Shaping a minibinder against an alkaline proteinase inhibitor

The target, an alkaline proteinase inhibitor from Morganellaceae: MASSLRLPPAGELKGLWQLSDGNKQCRIELTDTRLAEGTVWAAKGDACVTELIGQSVAGWYPSPDGITLTDSDGNSVAFFSHGSEQWIAYFVDGRELTLTLNG

The starting binder, a helical protein of 90 residues: NSGSLSEEDIKTIARWILDQIKFKREAKRELKKKLRRALRQRRRKFYRRLKEYLKDEEVYKRLMEEAEKIGEKDKELLKDFKDLVKEVKQ

This is the structural model for those sequences.
């Protein structure tokens, strides 16, 4: 199964997503509104998202085979790799989070 | 040619490469066995995808040019970026 080299436009991945650690679920909105000039789009999440991620999330960008969440400066805070059924991020402290589109 | 990759796509791919390098720097030796396997899979997928991009010489050139702009403030990061891209291109 060959992957497309072109990155998906933000509009294909925008929407309301569910972020989970298996016990707690948070909602995060991936928008197609620019966070700032450049390659990062605005993401909206509340304190629930901040608690699960461990820091504030303000942006995102579509990455090859994944979704990257960022802080307000565009620095990566999590990379969710797209597998066959779900998007999974691993953290250096051992946490495992999933991201699921709630259309 | 580079096909349909836009300038925005090239900048995004460069950011993705930088973020993967930064993550590797943060990963420590004391990781659990499960996490090591997952990170190996993540690294393998990253390398495979990057190699697909680098089959196009123009994409390689544009990524190296973008790296210079991004790496002006961090000489060691720029070196790691260039080394990685050259290694994967082989």
């Amino acid at each position: 199964m060959a992957s497309s080299l072109r990155l998906p436009p933000a509009g294909e991945l925008k929407g309301l997503w569910q972020l989970s650690d298996g016990n707690k679920q948070c909602r995060i909105e991936l928008t197609d509104t620019r966070l700032a000039e450049g390659t990062v789009w605005a993401a909206k999440g509340d304190a629930c998202v901040t608690e699960l991620i461990g820091q504030s999330v303000a942006g995102w960008y579509p990455s090859p085979d994944g979704i990257t969440l960022t802080d307000s400066d565009g620095n990566s805070v999590a990379f969710f790799s797209h597998g066959s059924e779900q998007w999974i991020a691993y953290f250096v402290d051992g946490r495992e989070l999933t991201l699921t589109l709630n259309g | 040619n580079s096909g349909s990759l836009s300038e925005e796509d090239i900048k995004t791919i460069a950011r993705w490469i930088l973020d993967q390098i930064k993550f590797k720097r943060e990963a420590k030796r004391e990781l659990k066995k499960k996490l090591r396997r997952a990170l190996r899979q993540r690294r393998r997928k990253f390398y495979r995808r990057l190699k697909e991009y680098l089959k196009d010489e123009e994409v390689y050139k544009r990524l190296m040019e973008e790296a210079e702009k991004i790496g002006e403030k961090d000489k060691e990061l720029l070196k790691d970026f260039k080394d990685l891209v050259k290694e994967v291109k082989q």

The site spans the target's strand residues Y61, S63, F79, S81 and Y90 and neighbouring loops, including L5 to L7, R34, P64, D65 and V92. The binder meets it mainly with its first two helices. All structures and binding outcomes here come from computation, and none has been measured.

Each design makes replacements in the template, the best design so far. Residues belong to the binder unless marked as the target's.

What happens with Q20N, R49I and Y53R? Prediction: binding is reduced, and no reliable pose emerges. In the template's second helix, R49 forms a salt bridge with target D65, while Y53 lies against target L5 and P64. Isoleucine cannot pair charges and arginine has no ring, so either may be responsible. Q20 only grazes target F79.

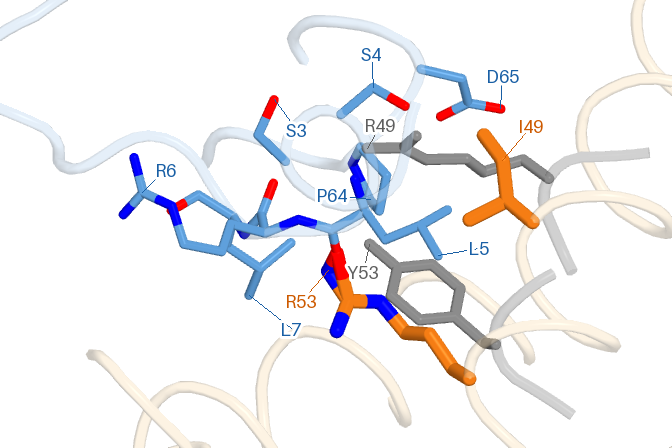
R49I and Y53R near target L5, P64 and D65, with old side chains gray, new ones orange and target residues blue. Only one of the repeated predictions is pictured each time, with dashes for its possible hydrogen bonds; a bond that most other predictions lack is treated as absent in the text.

How do I13M, F23L and Y53N fare? Prediction: the design is less likely to bind, and its placement is uncertain. In the first helix, I13 brushes target L7 and F23 rests on target V92. Small, polar asparagine is plausibly a poor substitute for the Y53 ring, though the three replacements cannot be separated.

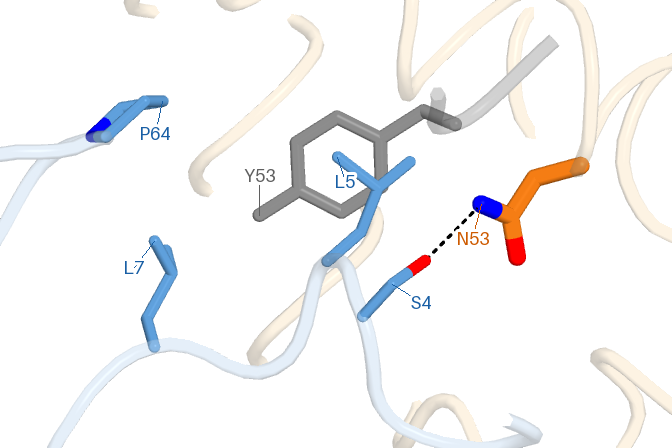
Y53N beside target L5, L7 and P64.

What follows from W16I, Q20F and A38F? Prediction: affinity falls, with no dependable pose. W16, midway along the first helix, covers target S63, P64 and F79, which branched isoleucine may struggle to do. The phenylalanines could also crowd the interface, including where little A38 meets target Y90.

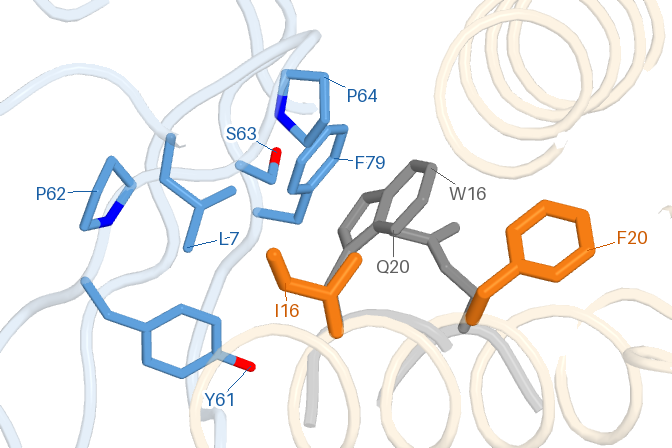
W16I and Q20F near target Y61, S63, P64 and F79.

Do F23L, L31E and L39F change anything? Prediction: binding is essentially unchanged. L23 loosens its contact with target V92 and loop residue E31 loses it, but F39 reaches that valine from the second helix, perhaps compensating. Since F23L is tolerated here, I13M or Y53N more likely explains the earlier loss.

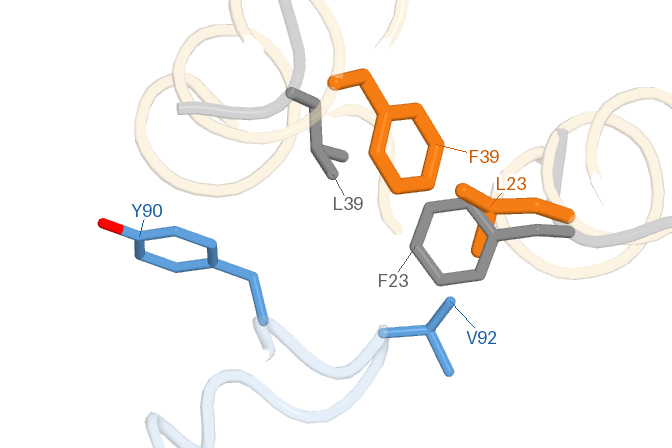
L39F and F23L beside target Y90 and V92.

What is the effect of S4D and W16M? Prediction: it is negative, and the binder finds no convincing position. S4, near the chain's start, hardly reaches target R6. Suspicion falls more on position 16, where flexible methionine lacks a flat face for the target's proline and phenylalanine.

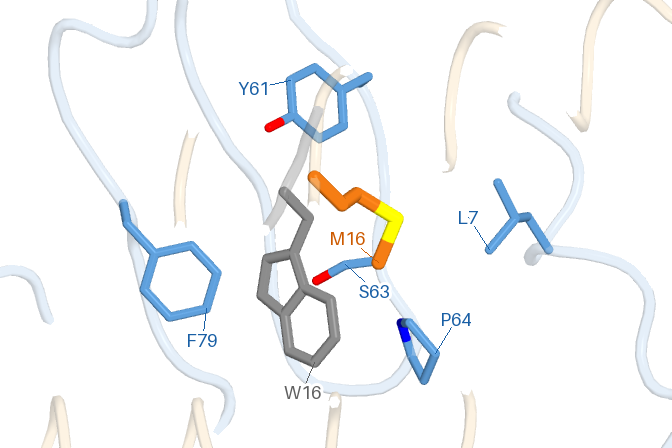
W16M near target Y61, S63, P64 and F79.

Where do A27R, A38G and E52I lead? Prediction: affinity stays about level. Positions 27 and 52 remain marginal, skimming target V92 and L5 respectively. Glycine gives up most of the A38 contact with target Y90, while L39 takes up contact with that ring, possibly offsetting the loss.

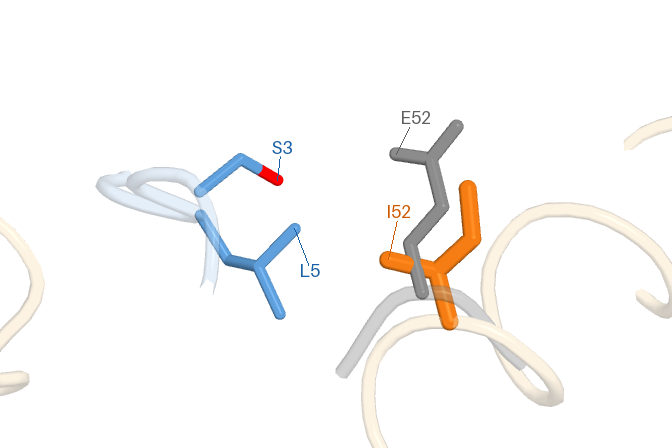
E52I beside target S3 and L5.

What do L5V, E8Q and D9T do? Prediction: binding is reduced and the pose becomes unreliable. L5 lightly touches target L5 and R6, D9 meets target L7, and E8 forms a salt bridge with target R34. Removing two acids from the start of the first helix, near two target arginines, may weaken electrostatic attraction.

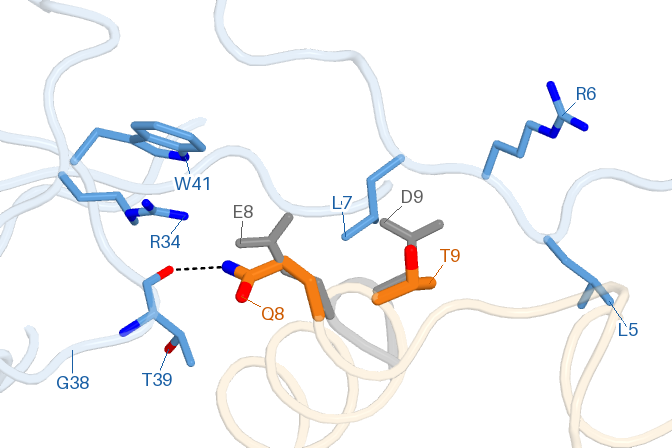
E8Q and D9T near target R6, L7 and R34.

How does the binder respond to L39V and R42H? Prediction: it is about as likely to bind as before. V39 makes fuller contact with target Y90. H42 leaves target F79, which arginine touched, to meet target Y90 and hydrogen-bond with target S81, apparently an even trade.

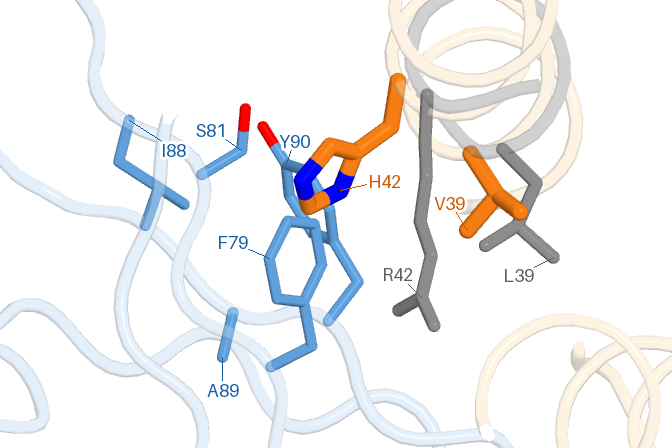
R42H and L39V near target F79, S81 and Y90.

What about E8H with Y53R? Prediction: affinity falls, and no trustworthy pose is found. Histidine removes the acid facing target R34, and arginine removes the ring against target L5 and P64. Both positions also changed in earlier losses, but neither is isolated.

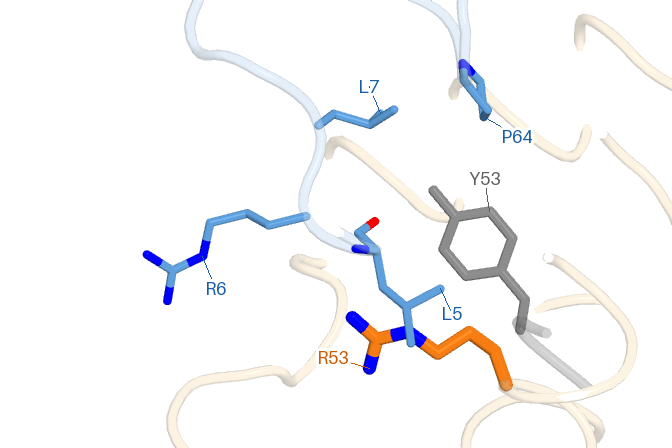
Y53R, with the variant laid onto the earlier design's pose, near target L5, L7 and P64.

What comes of G3L and L31H? Prediction: binding is improved, and this design becomes the template. Position 3 has no stable target contact before or after, and H31 gives up leucine's contact with target V92. I13 settles against target L7 as D9 leaves it, but the contacts do not explain the gain.

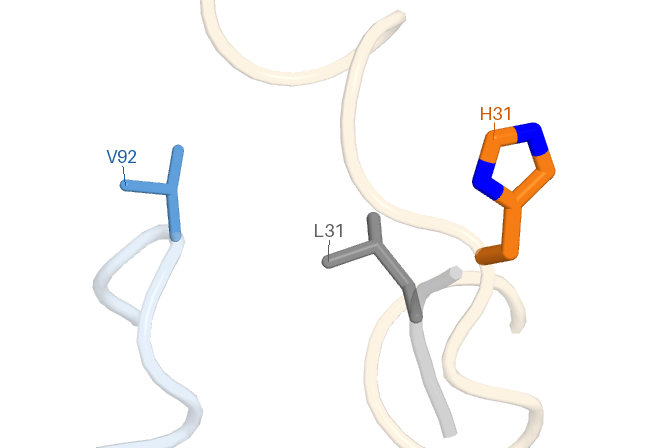
L31H near target V92.

Do E26K, A38M and Y53F shift the outcome? Prediction: the effect is roughly neutral. Position 26 still skims target V92, and M38 meets target Y90 as alanine did. F53 loses tyrosine's hydrogen bond to the backbone of target L5 but stays against target L5 and P64, suggesting that the ring matters more than its hydroxyl.

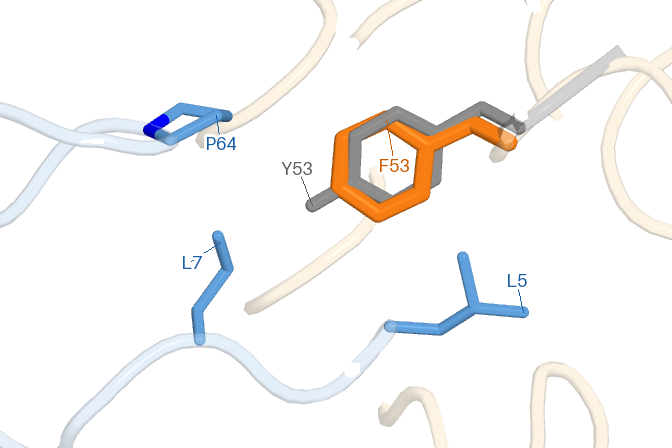
Y53F beside target L5, L7 and P64.

How do W16F, E26M and L39I compare with the template? Prediction: affinity rises, and all three are carried forward. F16 touches the same target residues as tryptophan: Y61, S63, P64 and F79. The smaller ring may fit them more comfortably. M26 remains marginal at target V92 and I39 loses a faint contact with target Y90, while K34 gains a salt bridge to target E96. No single replacement can claim the credit.

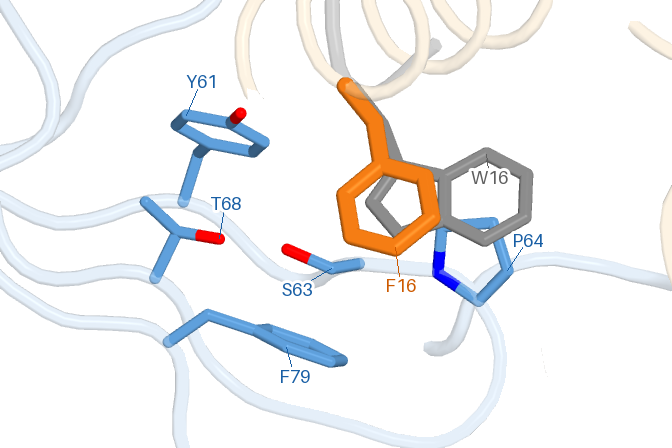
W16F among target Y61, S63, P64 and F79.

What happens with L5F and R15A? Prediction: affinity falls sharply. From the first helix, R15 hydrogen-bonds to target T39 and the backbone of target G74. Alanine still touches target Y61 but cannot reach those partners, and D19 also loses its bond to that tyrosine. This disrupted network is the likelier cause, although F5 also holds target R6 more loosely than leucine did.

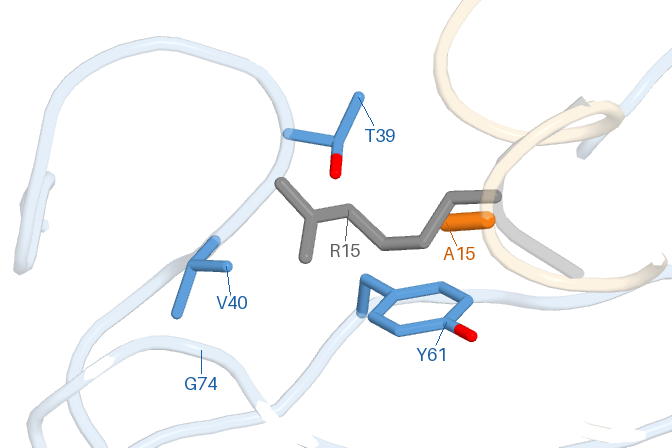
R15A near target T39, Y61 and G74.

What is the result of R15Q, F16W and K33R? Prediction: the design is less likely to bind. Q15 touches target Y61 but makes neither of arginine's hydrogen bonds, suggesting that polarity without reach is insufficient. W16 keeps target S63 and P64 but loses target Y61 and F79. Position 33 stays clear of the target.

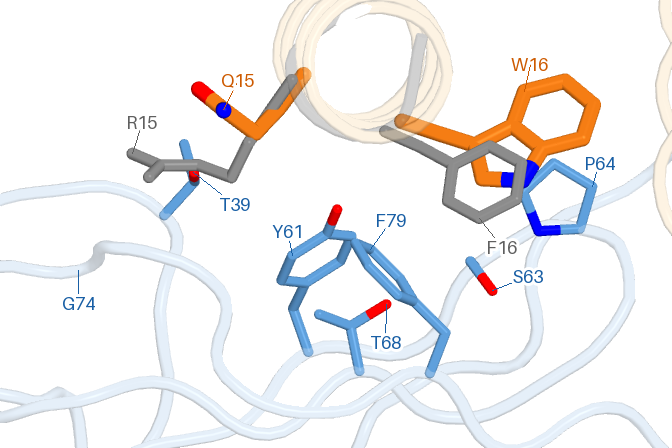
F16W and R15Q near target T39, Y61, P64, G74 and F79.

How do Q20D and M26Y fare? Prediction: their effect is negative. Y26 makes fuller contact with target V92, but F23 loses its own, perhaps displaced. D20 drops the faint contact with target F79 and puts a charge near a greasy surface. Farther away, I13 leaves target L7 and Y53 leaves target P64.

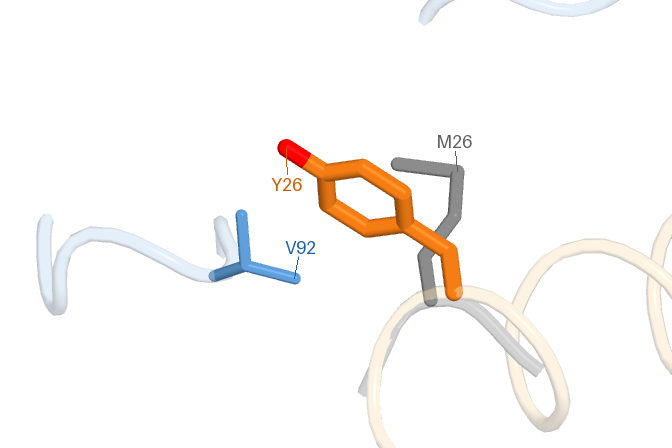
M26Y beside target V92.

What follows from I21T, A38G and K61R? Prediction: binding is improved, making this the new template. Positions 21 and 61, in the first and third helices, have no steady target contact either way, and G38 merely grazes target Y90. A38G also appeared in a neutral design, and the contacts leave this gain unexplained.

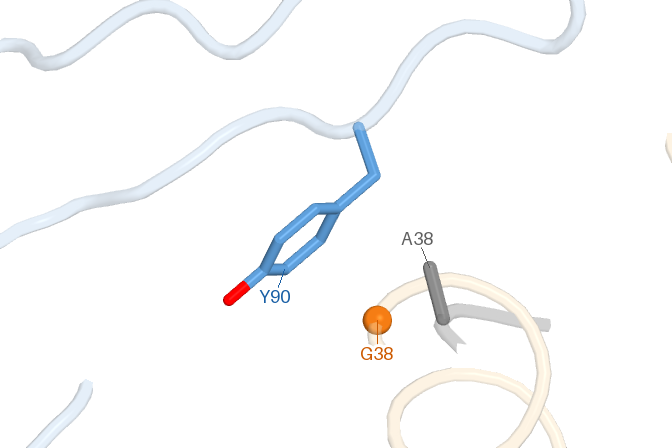
A38G beside target Y90.

What do Q20A and F23N do? Prediction: affinity falls. A20 loses the slight touch on target F79, and N23 loses target V92. Leucine was tolerated at 23, so the position may need hydrophobic character more than a ring. However, every design altering Q20 has also lost ground.

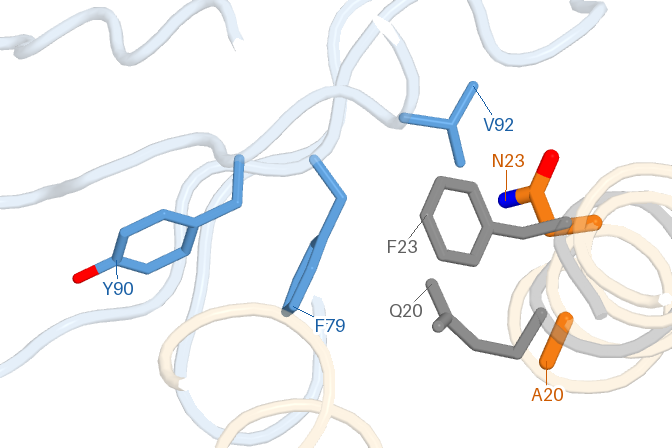
F23N and Q20A near target F79, Y90 and V92.

Where do D19T and E52T lead? Prediction: binding is reduced. T19 still touches target S76 but lacks aspartate's hydrogen bond to target Y61. Position 52 keeps its contact with target L5, so the missing bond is the more plausible cause.

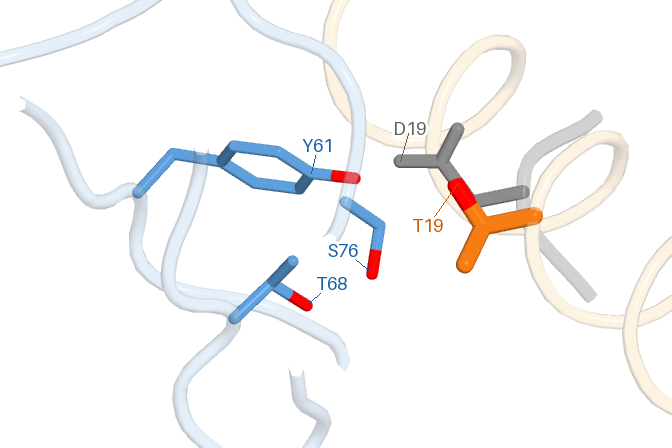
D19T near target Y61, T68 and S76.

What is the effect of D9E and R42Q? Prediction: it is positive, and both replacements are kept. One carbon longer than aspartate, E9 keeps its contact with target L7 while adding a hydrogen bond to its backbone and a salt bridge with target R6. Q42 leaves target F79 for target S81 and Y90 and hydrogen-bonds to the backbone of target I88. I39 also meets target Y90. Either replacement could account for the gain.

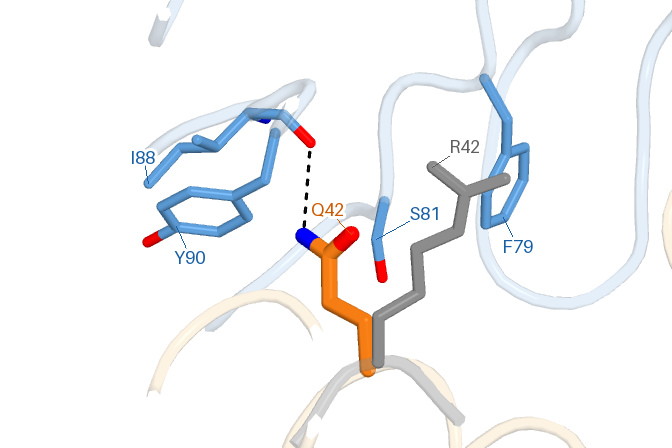
R42Q near target F79, S81, I88 and Y90.

That design is the best overall, with a confidently modelled interface and predicted binding far better than at the start. It carries G3L, D9E, W16F, I21T, E26M, L31H, A38G, L39I, R42Q and K61R.

Its sequence: NSLSLSEEEIKTIARFILDQTKFKRMAKREHKKKLRRGIRQQRRKFYRRLKEYLKDEEVYRRLMEEAEKIGEKDKELLKDFKDLVKEVKQ

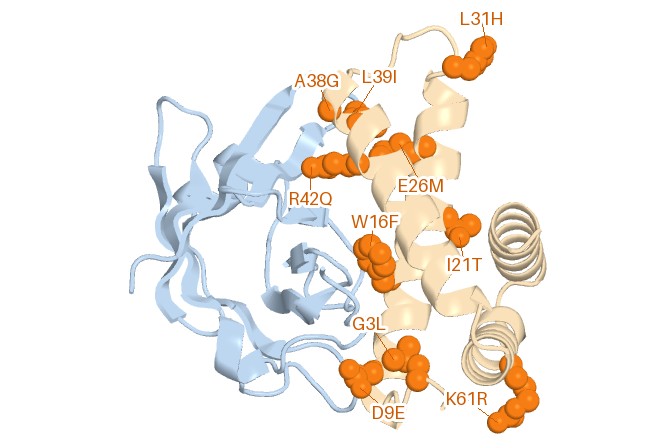
The whole final complex, with the target pale blue, the binder pale orange and side chains that differ from the start as orange spheres.

Because replacements came in groups, the preferences at single positions are inferences. At the centre, the predictions favor an aromatic ring at 16, preferably phenylalanine, over target Y61, S63, P64 and F79. Beside it they favor R15 reaching target T39 and G74, and D19 bonding to target Y61. At one end, they favor glutamates at 8 and 9 facing target R34 and R6, and tyrosine or phenylalanine at 53 against target L5 and P64, with R49 retained near target D65. Toward the other end, they favor a hydrophobic residue at 23 against target V92 and glutamine at 42 reaching the backbone of target I88.

Positions 38, 39 and 52 appear more forgiving. The predictions argue against removing the rings at 16 or 53, shortening R15, neutralizing E8 or D19, making position 23 polar and, less clearly, replacing Q20.